# Tuning a minibinder against a Dubosiella GH32 protein

The target was a GH32 C-terminal domain-containing protein from Dubosiella.

Target sequence: PRKLWFEQDRLYQFPIEEVLSLQKDLYQGTLKANELYDVKTPCFHATFAIDADSFRIDLREDACLQYQDGLLTFSLEDSGYGRDQRHIEIKQIHTIDLFSDTSSLEIFINNGEYALTTRIYDSMKMNSIAIDRSMELQVRTMDHYTIEREEEKGEGNENERCNSAR

Starting binder sequence: GSREEFVLYRSFEPYEEDGKLYAKAYARNVETGDLGFFWYEDDDTLVLELDGRALYFDNDFNYVKLERIN

Modelled complex:
């Protein structure tokens, strides 16, 4: 679910706090230009902190976010199944939050000022992030089962239902 | 003005009621509990009326524009 709200006739959208509170950090740091970060989970939330007037982010098998001259372009090739590109005119981008699962991407720009949602049909053989410049990146997993199993390995076999809510 | 919040729930299965083709999606006002429903204006355009505004979305629920209703 998404929260919707208005500020001066501009619609904002962002995932509800319950979704965000279930995440566990996997990575935080500066990703070097053209360095590949291999995302080891099918369900993740990546946050890009942007301090540039232009950039290109490559993710999944053939998905791309490219920003130049006040125009953000999201594109898919074969994995888009006939969906080629989407464009947003935006004068400044400071944050992108990307939510990925096996069949979809949801992209929120500037904490919800714009939102892009698309279905993606790739095999997840490549699940990586690369950026054409150095950029601050944070990646979190949303794979609730994996998080619960890792925590339980450290403390023994207790009632999982009681512990997974905390 | 005051900040109004809604929660958007989505399904892509449409239904018809009162001569309109509705998307199986709705928004719920957090404060009042009131519901706003999406309907198809045409094959590629969905409309949601919220608090005196018409919100337009494409067929993937990407927001397109807002118009005030007077």
């Amino acid at each position: 679910p998404r929260k919707l709200w208005f500020e001066q006739d501009r619609l904002y959208q962002f995932p509800i706090e319950e979704v965000l509170s279930l995440q566990k950090d996997l990575y935080q740091g500066t990703l070097k230009a053209n360095e590949l970060y291999d995302v080891k989970t099918p369900c993740f939330h990546a946050t890009f902190a942007i301090d540039a007037d232009s950039f290109r982010i490559d993710l999944r098998e053939d998905a791309c976010l490219q920003y130049q001259d006040g125009l953000l372009t999201f594109s898919l090739e074969d994995s888009g199944y006939g969906r080629d590109q989407r464009h947003i005119e935006i004068k400044q981008i400071h944050t992108i939050d990307l939510f990925s699962d096996t069949s979809s991407l949801e992209i929120f720009i500037n904490n919800g000022e714009y939102a892009l949602t698309t279905r993606i049909y790739d095999s997840m053989k490549m699940n990586s992030i690369a950026i054409d410049r150095s950029m601050e990146l944070q990646v979190r997993t949303m794979d609730h089962y994996t998080i619960e199993r890792e925590e339980e390995k450290g403390e023994g076999n207790e009632n999982e239902r009681c512990n997974s809510a905390r | 003005g005051s900040r109004e919040e809604f929660v958007l729930y989505r399904s892509f299965e449409p239904y018809e009621e009162d001569g309109k083709l509705y998307a199986k999606a709705y928004a719920r006002n957090v404060e009042t509990g009131d519901l706003g429903f999406f309907w198809y204006e045409d094959d590629d355009t969905l409309v949601l009326e919220l608090d005196g505004r018409a919100l337009y979305f494409d067929n993937d629920f990407n927001y397109v524009k807002l118009e005030r209703i007077n």

Nothing was measured: every structure and outcome here is a computed prediction.

## Variant 1: V7I, R10Q, F57Y and V64L

The starting binder had no reliable placement on the target, so its strand residues V7, F57 and V64 and loop residue R10 had no assignable contacts. When it came to these four changes, predicted binding got better, and the variant became the current lead.

I7 now rested against target K3 and I16, and Y57 grazed target L4, L11 and Q13. Q10 and L64 made no lasting contact. The larger isoleucine may have filled space better, but no change was tested alone.

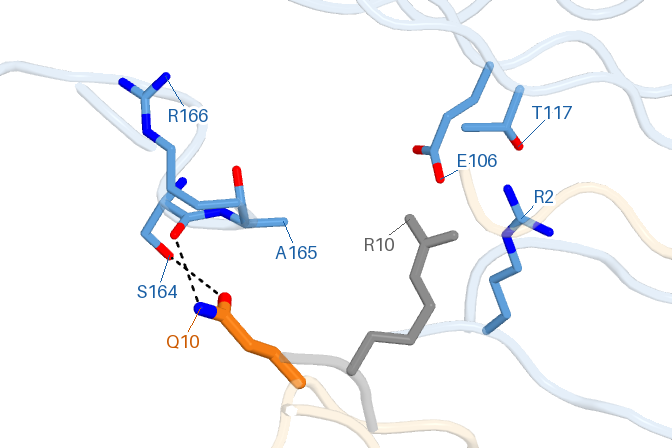
R10Q near target R2, E106 and T117, with the old side chain gray, the new one orange and target residues blue. Here and below, any dashes link polar atoms that lie close in one sampled model; only those that persist from model to model count as bonds in the text.

## Variant 2: Q10R, R53Y and Y63L

Binder Q10 had no steady partner, R53 lay against target F6 and formed a salt bridge with target D9, and Y63 touched target L11. This entry was a predicted improvement on the current lead and replaced it.

Y53 contacted target F6 and D9, hydrogen-bonding to the latter, while L63 stayed on target L11. The restored R10 paired with target E106, though close to the like-charged target R2. Binder D51, Y57 and L66 gained packing against target F6, Q13 and R10, respectively. Tyrosine plausibly suited position 53 by offering both an aromatic ring and a hydrogen-bond donor, but its share of the gain was not isolated.

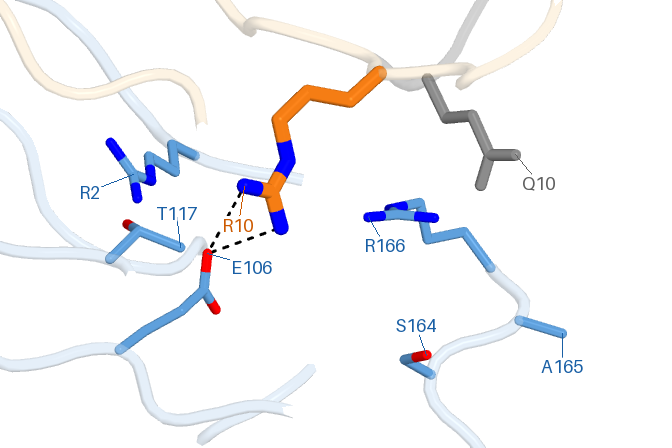
Q10R with target R2, E106 and T117.

## Variant 3: S11N

Binder S11 sat in a loop with no persistent target contact. The bottom line on S11N was essentially unaffected predicted binding, and the current lead stayed.

N11 found no partner either, which probably explained why exchanging these small polar side chains mattered so little.

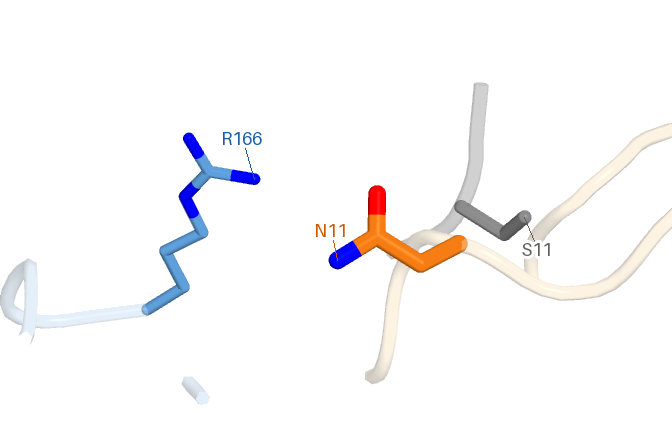
S11N with target R166.

## Variant 4: D51N, Y53R, D60N and N62S

Binder D51 touched target F6, and Y53 engaged target F6 and D9. D60 formed salt bridges with target R86 and R119, while N62 hydrogen-bonded to target R86 and the backbone of target T117. With these changes, the binder was predicted to bind far less tightly, so they were dropped.

The variant had no dependable docked position. Neutralizing D60 beside the target's arginines, shortening N62 or losing the Y53 ring could each have contributed.

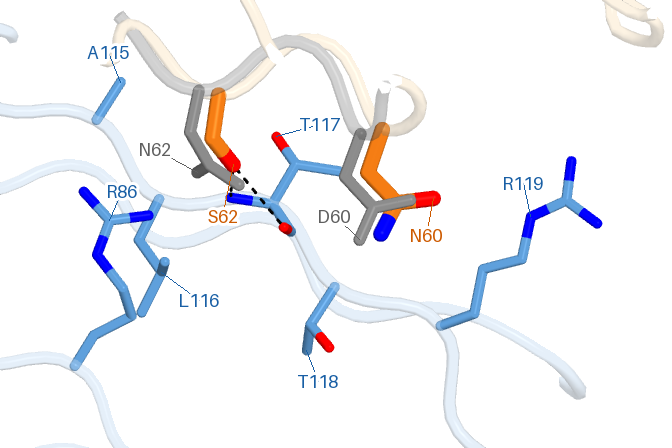
D60N and N62S with target R86, T117 and R119.

## Variant 5: E5Q, D51V, Y53R and Y57T

Binder E5 formed a salt bridge with target K3, D51 and Y53 lay against target F6, and Y53 and Y57 hydrogen-bonded to target D9 and Q13, respectively. The predicted verdict on this variant was a severely impaired binder, and the current lead was kept.

No trustworthy complex emerged. Like variant 4, it replaced D51 and Y53, which cast suspicion on that patch, although the lost charge at 5 and lost ring at 57 were also candidates.

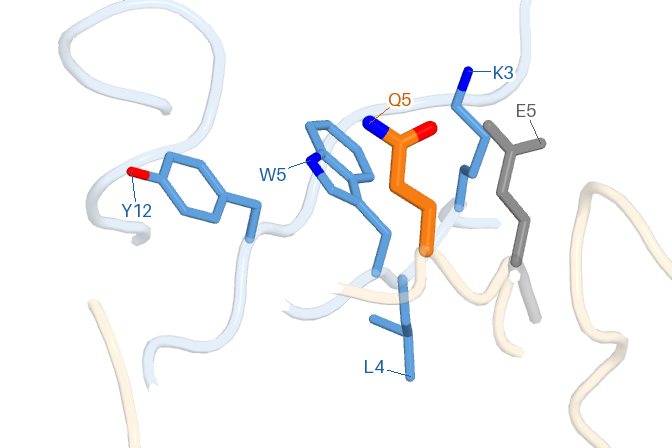
E5Q, laid onto the earlier design's pose, with target K3, L4, W5 and Y12.

## Variant 6: L50S and D60E

Binder L50, on a strand, pressed against target F6, and loop residue D60 paired with target R86 and R119. When it came to L50S and D60E, modelled binding got much worse, and neither was retained.

S50 no longer held the target, and binder D51 and L55 also lost target F6. E60 kept the salt bridge to target R86 and touched target T118, but met target R119 through a hydrogen bond to its backbone. Serine may have undone the hydrophobic cluster around target F6, or the longer acid may have shifted the fit.

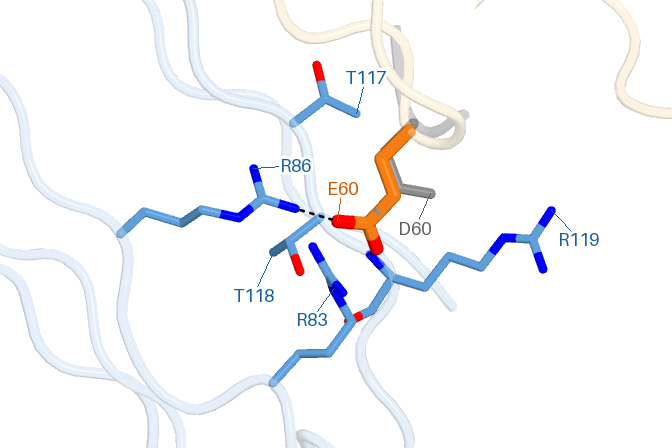
D60E with target R86, T118 and R119.

## Variant 7: Y9W and D58G

Binder Y9 leaned on target P1, while strand residue D58 had no regular target contact. This entry was a large predicted regression from the current lead and was set aside.

The binder could not be placed with confidence. Tryptophan may have been too bulky, or glycine, which tends to destabilize strands, may have loosened the binder's own sheet.

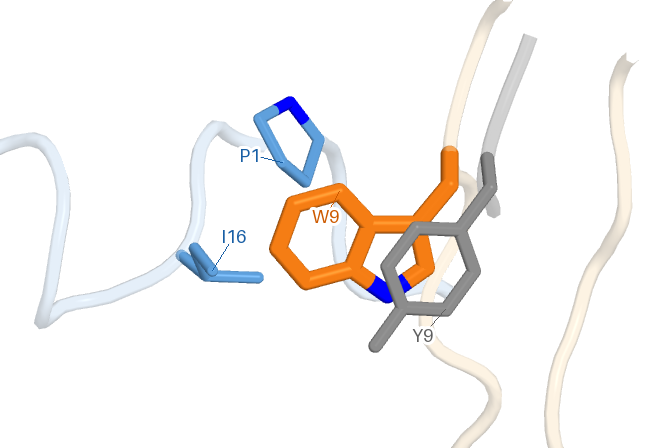
Y9W with target P1 and I16.

## Variant 8: E4K, F6M, I7T and F61Y

Binder E4 brushed target L4 and W5, and I7 touched target I16. Binder F6 lay against target F6 and bonded backbone to backbone with target L4, while the F61 backbone hydrogen-bonded to target R2. With these changes, the modelled binder appeared to bind less tightly, and the current lead stood.

M6 and Y61 preserved those hydrogen bonds, and K4 added a backbone bond with target F6. M6 contacted target L4 and F6, and E5 gained target W5. However, T7 only skimmed target P1, R2 and I16, and binder L50 and D51 lost target F6. The lost packing apparently outweighed the new contacts.

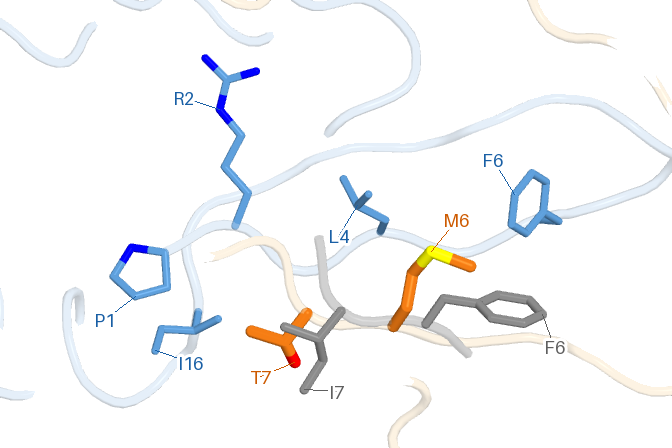
F6M and I7T with target P1, R2, L4, F6 and I16.

## Variant 9: N62Y and R68Y

Binder N62 hydrogen-bonded to target R86 and the backbone of target T117, and R68 formed a salt bridge with target D9. The computed verdict was a greatly impaired binder, so both changes were discarded.

No convincing binding arrangement remained. Tyrosine may have been too large for the polar contacts at 62, and it could not supply a positive charge at 68. Either could have been responsible.

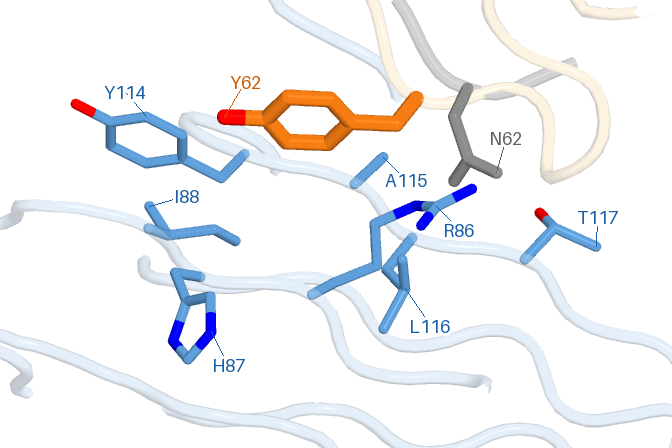
N62Y with target R86, A115, L116 and T117.

## Variant 10: E5R, F6Y, R10I and D51L

Binder E5 and R10 formed salt bridges with target K3 and E106, respectively, and binder F6 and D51 both touched target F6. When it came to this set, predicted binding got far worse, leaving the current lead in place.

The placement was too uncertain to read contacts from. Arginine at 5 might have repelled target K3, and the changes at 6 and 51 might have disturbed the packing around target F6.

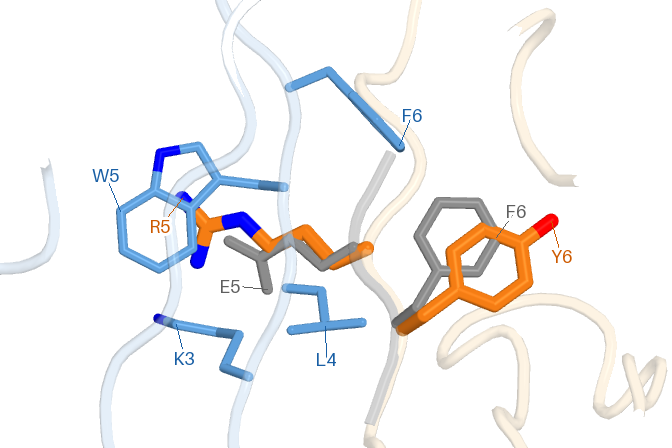
F6Y and E5R, laid onto the earlier design's pose, with target K3, L4, W5 and F6.

## Variant 11: S11N and R68K

Binder S11 still lacked a stable partner, and R68 paired with target D9. This entry was a computed improvement and became the current lead.

K68 kept the salt bridge, and N11 remained unengaged. Elsewhere, binder R3 gained packing against target W5 and a salt bridge with target E7, and F12 reached target R166. Because S11N alone had been neutral, the gain likely depended on R68K, whose shorter side chain may have let the binder settle differently while keeping the charge.

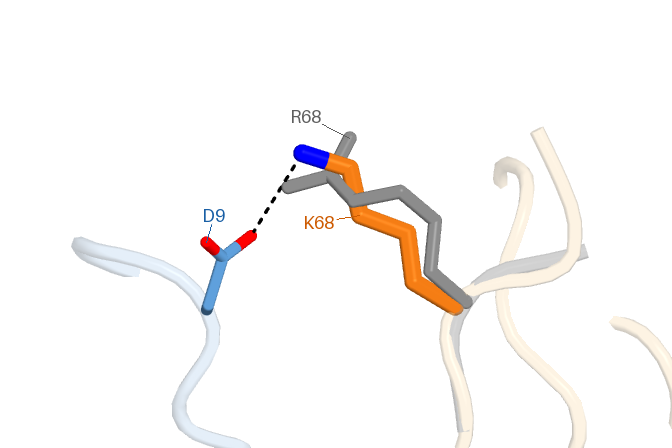
R68K with target D9.

## Variant 12: F12P

Binder F12, in a loop, rested on target R166. The bottom line on F12P was improved predicted binding, and this variant took over as the current lead.

P12 made no sustained target contact, so the contacts did not explain the gain. Proline restricts the backbone and may have stiffened the loop in a useful shape.

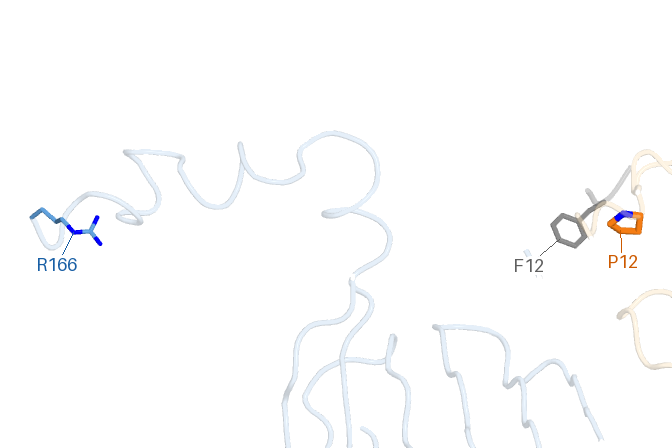
F12P with target R166.

## Variant 13: Y53E and L55N

Binder Y53 touched target F6 and hydrogen-bonded to target D9, while L55, on the same strand, nestled against target F6 and L11. With Y53E and L55N, the binder was expected to bind much less tightly, and the pair was rejected.

The variant had no well-defined position on the target. Both changes put polar groups beside a hydrophobic patch, and the glutamate may also have repelled target D9.

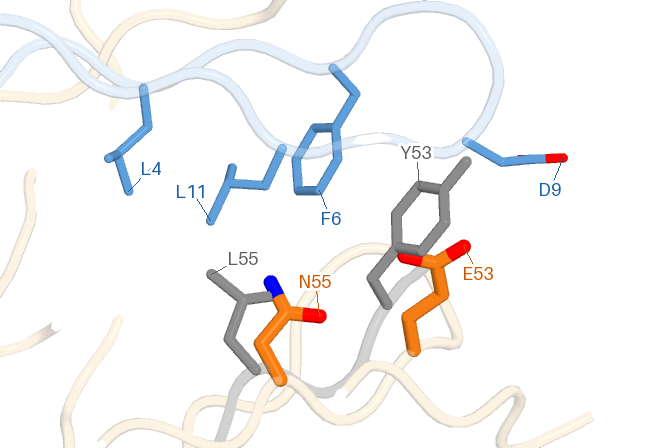
L55N and Y53E, laid onto the earlier design's pose, with target L4, F6, D9 and L11.

## Variant 14: S2Y, E5R, D60A and L66M

Binder S2 had no consistent contact, E5 touched target K3, D60 paired with target R119, and L66 lay along target R10. The predicted verdict was a heavily impaired binder, and the current lead remained.

No reliable complex was found. Removing the acid at 60 and reversing the charge at 5 were plausible causes, since both faced basic target residues, but the other changes could not be cleared.

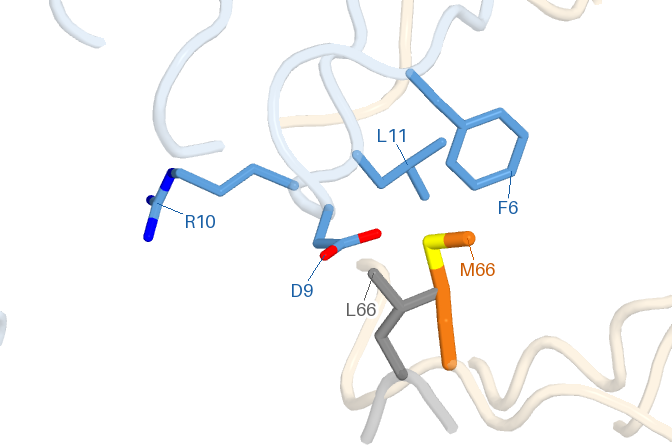
L66M, laid onto the earlier design's pose, with target F6, D9, R10 and L11.

## Variant 15: T45I

Binder T45 sat on a strand without steadily touching the target. When it came to T45I, predicted binding stayed about where it was, and the change was not adopted.

I45 did not engage the target either. Both side chains are beta-branched and suit strands, so the fold probably tolerated the swap.

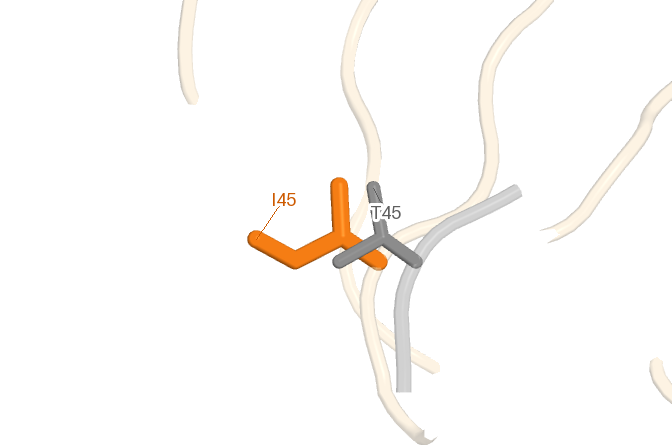
T45I, with no target residue close enough to be drawn.

## Variant 16: E4T and R10V

Binder E4 lightly touched target L4 and W5, and binder R10 paired with target E106 while lying near target R2. With these changes, the binder was predicted to bind about as tightly, so the current lead was unchanged.

T4 kept the same light contacts, V10 grazed target R2, and binder L8 gained packing against that arginine. Relief of charge repulsion, together with the new packing, may have offset the lost salt bridge.

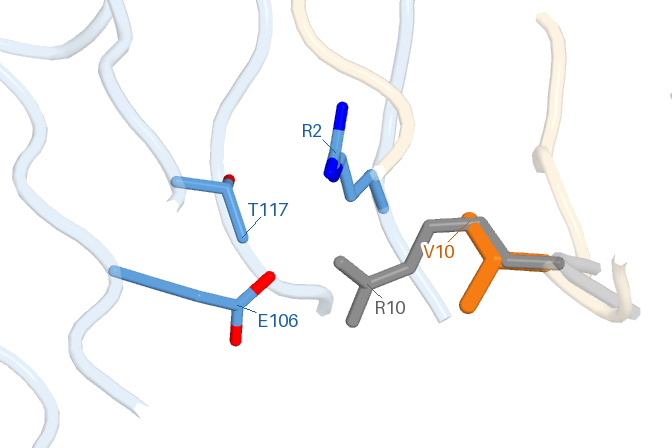
R10V with target R2, E106 and T117.

## The resulting design

The best design was variant 12, carrying V7I, S11N, F12P, R53Y, F57Y, Y63L, V64L and R68K. Its predicted binding was far better than that of the start, and its interface was modelled with confidence.

Final binder sequence: GSREEFILYRNPEPYEEDGKLYAKAYARNVETGDLGFFWYEDDDTLVLELDGYALYYDNDFNLLKLEKIN

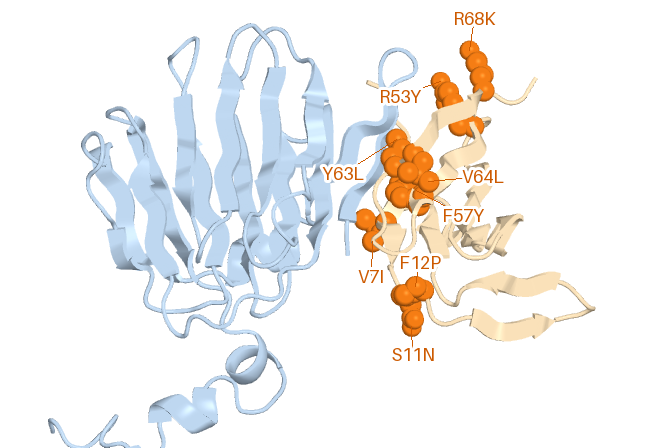
The whole final complex, with the target pale blue, the binder pale orange and side chains that differ from the start as orange spheres.

## What this target wants from a binder

The predictions favored a binder strand paired with the target's N-terminal strand, through backbone hydrogen bonds from binder F6 and L8 to target L4 and R2. Alongside, I7 covered target K3 and I16, and Y9 covered target P1. They also favored hydrophobic or aromatic side chains around target F6 and L11, supplied by binder F6, L50, Y53, L55 and L63, with D51 adjoining and L66 against target R10.

Among polar contacts, the favored design used tyrosines at 53 and 57 to hydrogen-bond with target D9 and Q13, and lysine at 68 to pair with target D9. It kept glutamate at 5 by target K3, aspartate at 60 for target R119, and asparagine at 62 for the backbone of target T117. Proline was preferred to phenylalanine at 12, while positions 4, 10, 11 and 45 tolerated some substitution.

The predictions argued against small polar residues at 50 or 55, charged residues at 53, a positive charge at 5, and replacing binder D51, D60 or N62. These warnings all came from combined changes, so they identified patches to protect more firmly than single culprits.